# Fitting an antibody to the acidic helices of an HPt domain

A helical surface rich in aspartate and glutamate poses a chemical problem: its carboxylates are comfortable in water, and a binder that covers them must replace the interactions it takes away. This site, on an HPt domain-containing protein from Bacillota, mixes such groups with aromatic and aliphatic side chains that call for close packing. The structures described here were computed, and each effect on binding came from a calculation on the interface rather than from an experiment.

Target sequence: MVKRKMDIEAALSHLGGSKPLFDTLISGFYNQYSHVDDDIKKLLVTGNQEDARLLAHSIKGLSGNLGATELVEKSKALEVAIESDLNTKASDLKAFSKALNEVLEEIVRLLDEVDDAYEEWT

Starting antibody Fv: VH: EVQLVESGGGLVQPGRSLTLSCGASGFTFSYFFMHWVRQAPGKGLEWVSGINPKIGYTGYADSVKGRFIISRDNAKNSLYLHMRSLTAEDTALYYCAKRSIRQTDDDGEFDYWGQGTLVTVSS VL: QSVLTQPPSVSAAPGQKVAISCSGSTSILGKYPVSWYQQFPGTAPKLLLYDNNKRPSGIPDRFSGSKSGTSATLGITGLQTGDEAVYFCSTNLGLRPVMLFGGGTKLTVL

This is the structural model for those sequences.
């Protein structure tokens, strides 16, 4: 279990310490990109290699803004594998998916704090 | 057109197990929260369990926690409820329900419910 | 008891209007939007309103909703005998896979 998924202090520092702006950024990322690994896979299977590369490239940049260092690394590896048609594409996509899901889990923890009413009766 | 078809209900003795299934079509199943909601005869709606579409995050009502397990198979567009240690209090019509991540003007992203499958727990 | 509280019944004559209340805590209704479901006998619940006051396609504008603080209201104007049903308020707990329901309100049209 990876303990550190996002460098929140660094991401907040880049945003001038604005918690509301940070919350908007991570919520937007979840809503728009939570299934992006499935989207990349579909593009690769249907022969849309350049569109798949562009998505991996976009996640590399966006994850940098979130302080999600491992997702940056896996996005970069996946982008290179797609661009150069490497035999590692499938394993790089799997590593990208794992890193993505870890970031998504952290976002849920940051946005949907445990509610005392929910815990008392669920 | 969105369709949710529940199956696997029936008459079962107390203490036994049962697995419910829900087959989905007409939407991208892997994008949606899925839930089981039950209704005892003449009673209101009781949420039973839910499952996040992307990450391993599930929820259970206190009345079923430890006895029921929700799961999904996105490749088969299927939702499951594995029910163990059934009691008479579990007798109900069990609905499969789709929940949108976002409520939008697009009809395909609205909440939708199946017609239910009846579970009767009786000696 | 349900976390979301509704009156067990309301009644009104055809052509009249009726309001059905739903109340809850600040940590639930103060935080999350409300949906409303309509259920006729022997049928599955059907989404009537979402996001406090939005209507899906096919729901007439005589059905309306509002939420203020810890209280939500379903309003029905131009009441018809075909509106006789049970109405449930509901809320989803954000990104958690949890749904909550009120106890339901039976509407009788006399």

HC and LC mark the antibody's heavy and light chains, and numbering runs sequentially along each chain. Each design was made from, and compared with, the best one so far, called the current lead.

## Design 1: HC Y57R

HC Y57, in CDR-H2, rested against target V108. Following its mutation to arginine, the antibody was predicted to bind more strongly, and this design became the current lead.

Arginine kept the V108 contact and formed a salt bridge with target D112, while HC I55 gained packing against target L104. In this setting, the benefit may have come from a side chain able to pack along its stem and pair a charge at its tip.

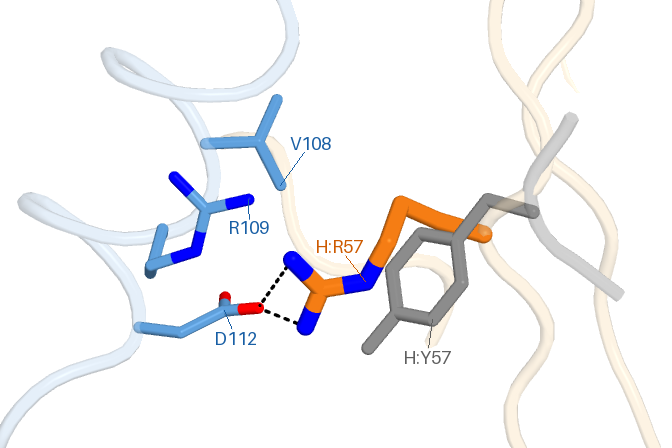
HC Y57R beside target V108, R109 and D112, with the old side chain gray, the new one orange and target residues blue. These views use one predicted model apiece and draw its polar contacts as dashes; the description keeps to bonds found in a majority of the models.

## Design 2: HC P53D

HC P53, also in CDR-H2, only grazed target H35. Aspartate here yielded a tighter predicted binder and was carried forward.

HC D53 hydrogen-bonded to target Y30, S34 and H35 and packed against H35. The pose shifted: HC S30 gained a backbone hydrogen bond to H35, HC Y31 met target D38, and HC N52 lost its hydrogen bond to Y30. A compact acceptor probably suited this cluster of hydroxyl and imidazole groups, although removing proline may also have freed the loop.

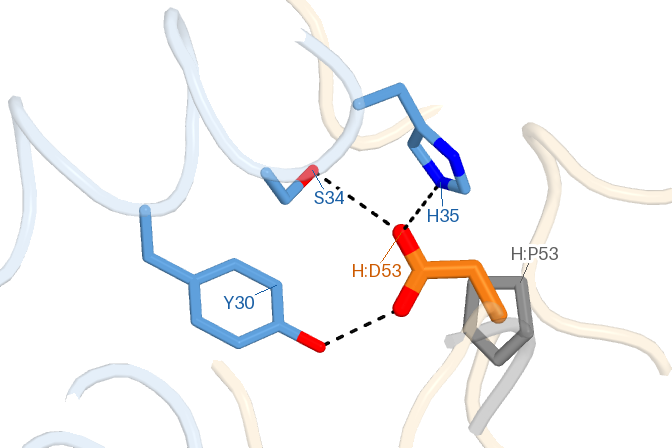
HC P53D with target Y30, S34 and H35.

## Design 3: HC R57Y

HC R57, which lay against target V108 and paired with D112, was returned to tyrosine. After the reversal, the modelled antibody held on about as tightly as the current lead, which kept its arginine.

Tyrosine preserved the packing without the salt bridge. HC N52 regained its hydrogen bond to target Y30, and LC V3 met target W121, perhaps in compensation. Arginine's earlier advantage was thus no longer evident with HC D53 present.

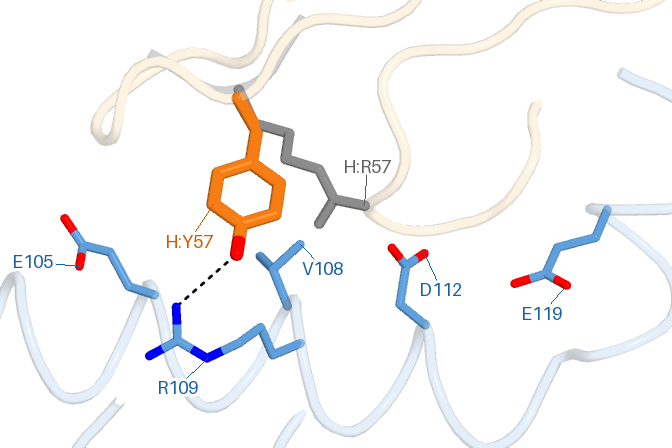
HC R57Y among target residues including E105, V108 and D112.

## Design 4: HC N52K

HC N52, in CDR-H2, made only marginal contact with target Y30. For lysine at this position, the model expected binding to fall steeply, and the mutation was dropped.

Lysine merely brushed target V108. HC D53 lost its hydrogen bond to target S34 and HC I55 its packing on V108, despite new LC contacts with target A117, Y118 and W121. A long, positive side chain seems to have unsettled the neighbouring loop residues.

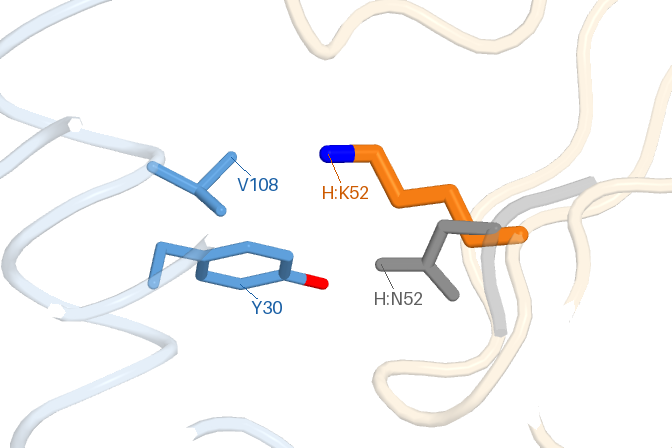
HC N52K with target Y30 and V108.

## Design 5: HC Y31K

HC Y31, in CDR-H1, packed against target H35 and D38 and hydrogen-bonded to D39. Following the change to lysine, the antibody was predicted to bind about as strongly as before, so tyrosine stayed.

In a shifted pose, lysine touched H35 and formed a salt bridge with D39. However, HC R102 lost its own bridge to D39, and HC D53 its bond to target S34. The new charge pair apparently just displaced an existing one.

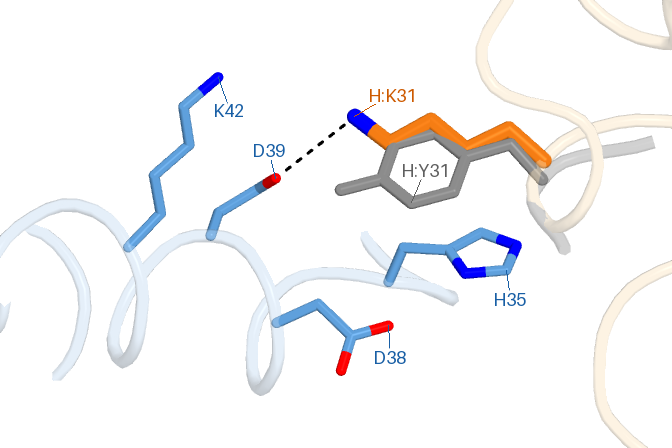
HC Y31K with target H35, D38, D39 and K42.

## Design 6: LC K31M

LC K31, in CDR-L1, formed a salt bridge with target D115. Substituting methionine yielded a looser predicted binder, which was set aside.

Methionine scarcely reached D115, and HC I55 lost contact with target V108. Since methionine is roughly as long as lysine but neutral, the missing charge was the likely cause.

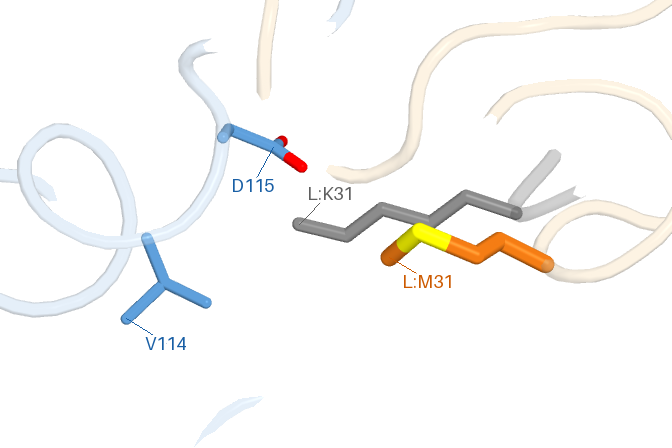
LC K31M with target V114 and D115.

## Design 7: LC K31W

The same LC lysine, partner of target D115, was changed to tryptophan. After this mutation, the modelled antibody held on far more loosely than the current lead, and lysine was retained.

Tryptophan found no stable target contact. Like methionine, it could not supply the salt bridge, and its rigid bulk may have been harder to accommodate.

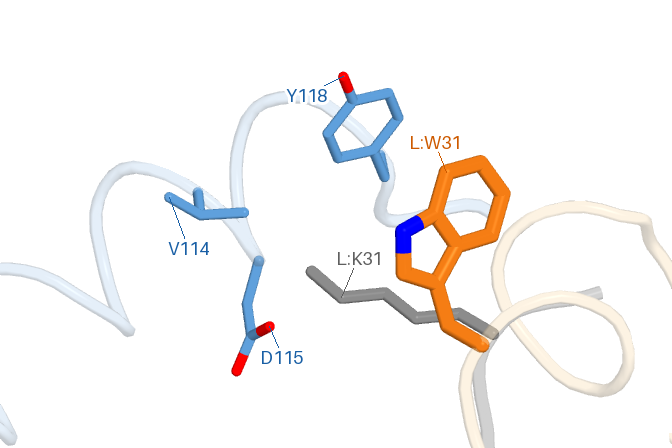
LC K31W with target V114, D115 and Y118.

## Design 8: HC T58R

HC T58, in CDR-H2, had no lasting contact with the target. For arginine here, the model expected binding to hold, and the current lead was unchanged.

Arginine found no partner either. Extra positive charge seemed to offer little on its own, even against an acidic target.

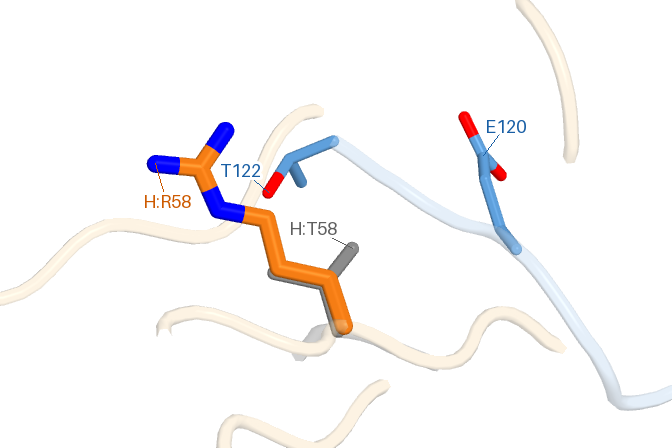
HC T58R with target E120 and T122.

## Design 9: HC D53H

HC D53 hydrogen-bonded to target Y30, S34 and H35. Following its replacement by histidine, the antibody was predicted to bind far more weakly, so aspartate remained.

The complex could not be modelled with confidence, leaving the new contacts unknown. Plausibly, the larger, mostly neutral ring could not reproduce the carboxylate's network, which proline had also lacked.

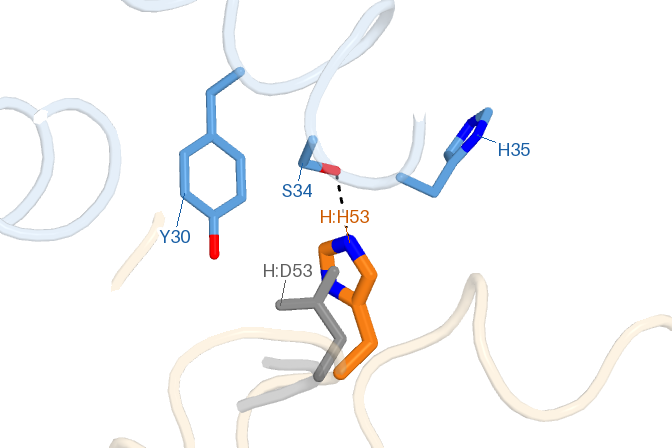
HC D53H with target Y30, S34 and H35.

## Design 10: HC F33I

HC F33, in CDR-H1, lightly touched target Y30. Isoleucine yielded a binder computed to be roughly equivalent to the current lead and was not adopted.

It made no steady contact, and the hydrogen bonds from HC S30 to target H35 and from HC D53 to target S34 disappeared. The contacts did not explain why these losses were tolerated.

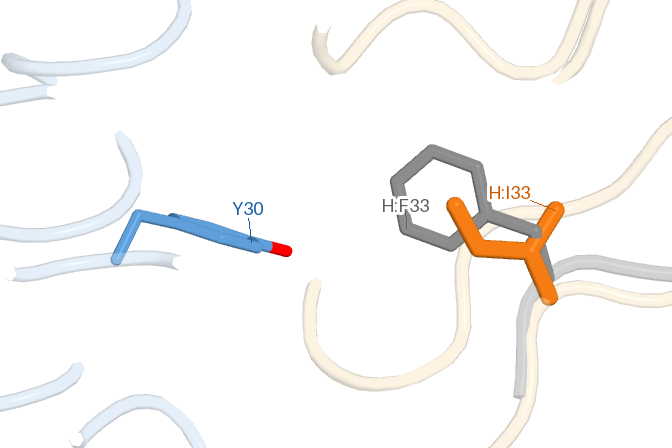
HC F33I with target Y30.

## Design 11: LC L95Y

LC L95, in CDR-L3, sat against target Y30 and L111. After mutation to tyrosine, the modelled antibody held on about as tightly as the current lead, so leucine was kept.

Tyrosine retained those contacts, added packing on target N31 and V108, and hydrogen-bonded to N31 and the backbone of target S27. HC N52 also regained its bond to Y30. The cost of stripping water from polar groups may have cancelled the value of these additions.

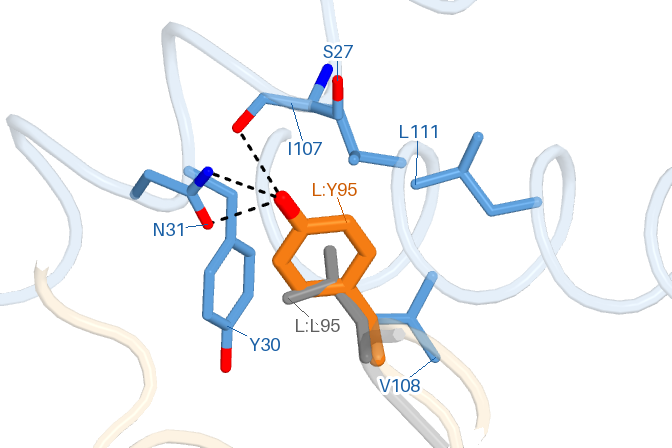
LC L95Y with target S27, Y30, N31, V108 and L111.

## Design 12: HC I55L

HC I55, in CDR-H2, packed against target L104, E105 and V108. For leucine, the model expected binding to rise, and this design became the current lead.

Leucine kept L104 and E105 and touched target Y30 in place of V108. Because these side chains are isomers, shape was the likely explanation: branching farther from the backbone may have fitted the patch better.

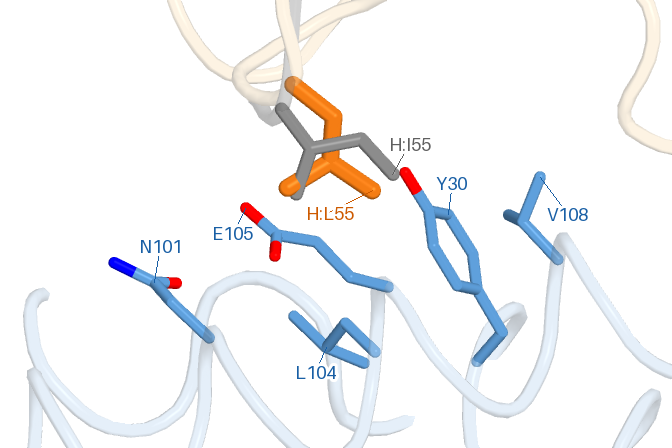
HC I55L with target Y30, L104, E105 and V108.

## Design 13: HC E109R

HC E109, in CDR-H3, made no persistent target contact. Following charge reversal to arginine, the antibody was predicted to bind more weakly, and glutamate stayed.

Arginine did not engage the target either, so contacts offered no explanation. An indirect effect on loop conformation was one possibility.

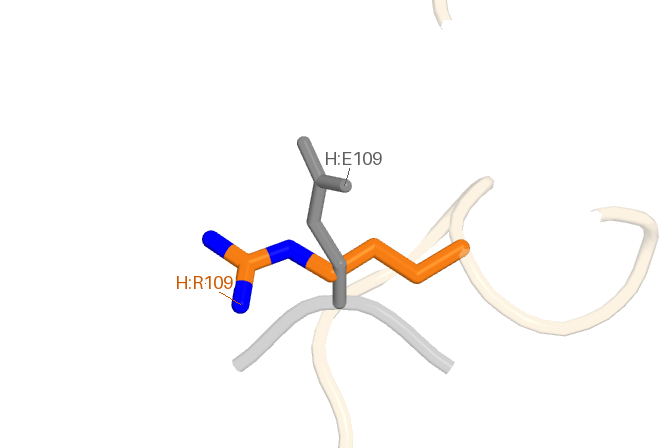
HC E109R, with the old binder laid onto the new pose and no target residue near enough to draw.

## Design 14: HC N52D

HC N52 still only skimmed target Y30. Aspartate in its place yielded a tighter predicted binder, which became the current lead.

Its contact with Y30 remained marginal, although LC L95 gained packing on target V108. Direct contacts therefore explained little. Aspartate preserves asparagine's size while adding negative charge, and may have helped seat the loop that the longer, positive lysine appeared to disturb.

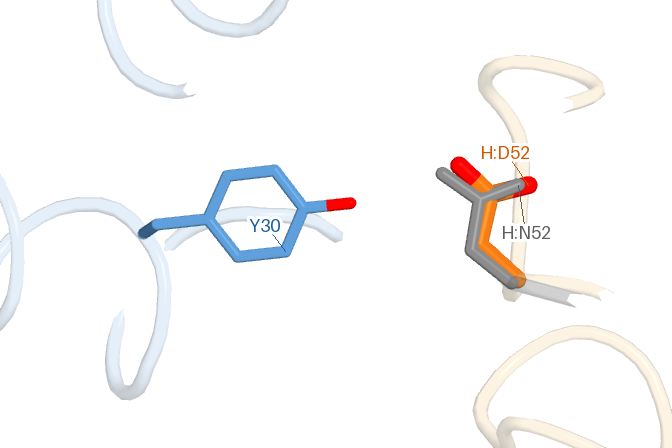
HC N52D with target Y30.

## Design 15: HC F32D

HC F32, in CDR-H1, had no stable contact with the target. After mutation to aspartate, the antibody's predicted grip was about that of the current lead, which kept phenylalanine.

Aspartate likewise stayed out of contact, probably explaining why so large a chemical change mattered so little.

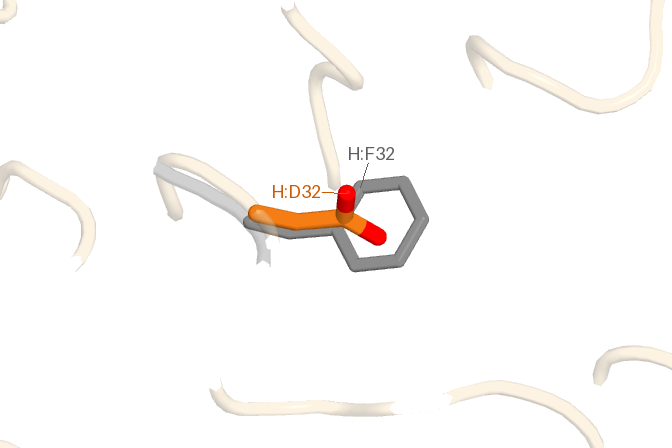
HC F32D, with no target residue close enough to draw.

## Design 16: LC R96L

LC R96, in CDR-L3, packed against target D112 and Y118 and formed salt bridges with D112 and D115. For leucine here, the model expected binding to fall, and arginine was retained.

Leucine kept only the Y118 contact, and LC L100 lost its packing on target W121. As at LC position 31, a hydrophobic side chain apparently could not replace a cation paired with these acids.

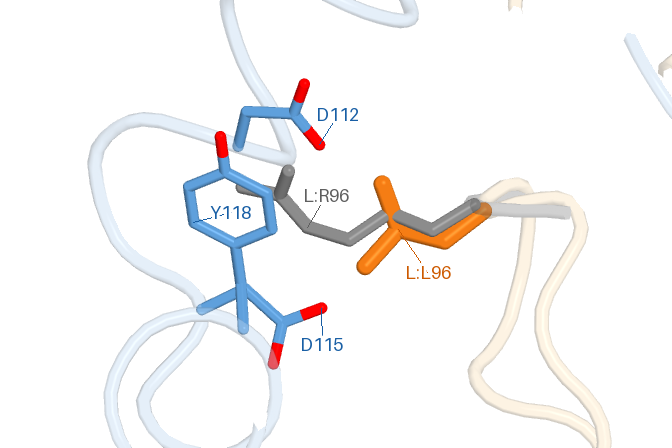
LC R96L with target D112, D115 and Y118.

## Design 17: HC F110Q

HC F110, in CDR-H3, did not steadily touch the target. Following mutation to glutamine, the antibody was predicted to bind about as strongly as before, and the current lead stood.

Glutamine also made no lasting contact. LC I28 lost its packing on target E120, suggesting that this interaction contributed little.

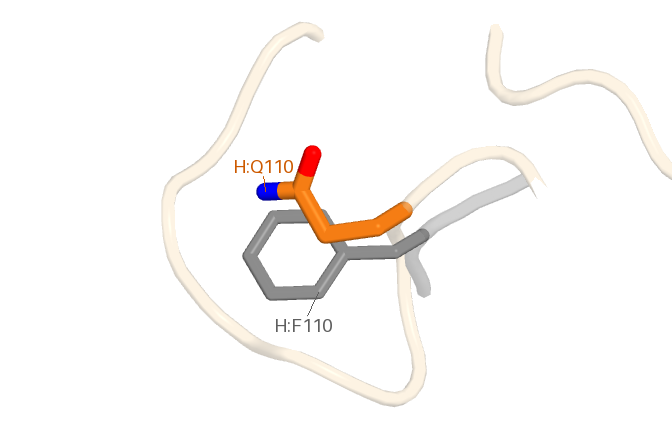
HC F110Q, with no target residue near enough to show.

## The resulting antibody

The best overall was design 14, which combined HC N52D, P53D, I55L and Y57R, all in CDR-H2. It was predicted to bind far better than the starting antibody, with a confidently modelled interface.

Final sequence: VH: EVQLVESGGGLVQPGRSLTLSCGASGFTFSYFFMHWVRQAPGKGLEWVSGIDDKLGRTGYADSVKGRFIISRDNAKNSLYLHMRSLTAEDTALYYCAKRSIRQTDDDGEFDYWGQGTLVTVSS VL: QSVLTQPPSVSAAPGQKVAISCSGSTSILGKYPVSWYQQFPGTAPKLLLYDNNKRPSGIPDRFSGSKSGTSATLGITGLQTGDEAVYFCSTNLGLRPVMLFGGGTKLTVL

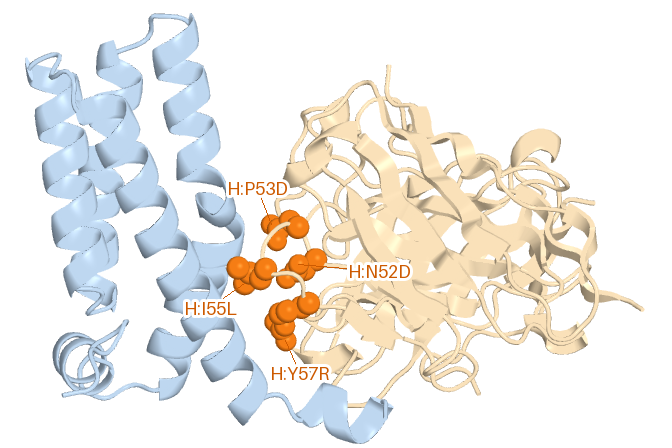
The whole final complex, with the target pale blue, the binder pale orange and side chains that differ from the start as orange spheres.

## What this target wants from a binder

The predictions favored a closely fitted CDR-H2. Aspartate at HC 53 served the polar cluster of target Y30, S34 and H35, while leucine at HC 55 covered target Y30, L104, E105 and V108 in the final model. HC 52 did best with a short, acidic side chain. Arginine at HC 57 reached target D112, though tyrosine did about as well once HC D53 was present.

On the light chain, the predictions favored positive side chains at LC 31 and LC 96, facing target D115 and, for LC 96, also D112. HC K54 paired with target D37, HC R102 with target D39, and hydrophobic CDR-L3 residues lay against target W121, but these were never varied.

The models argued against lysine at HC 52, histidine at HC 53, arginine at HC 109 and hydrophobic replacements for the paired LC cations. Neither extra positive charge nor additional contacts reliably improved predicted binding, which seemed to depend on each side chain's fit to its surroundings.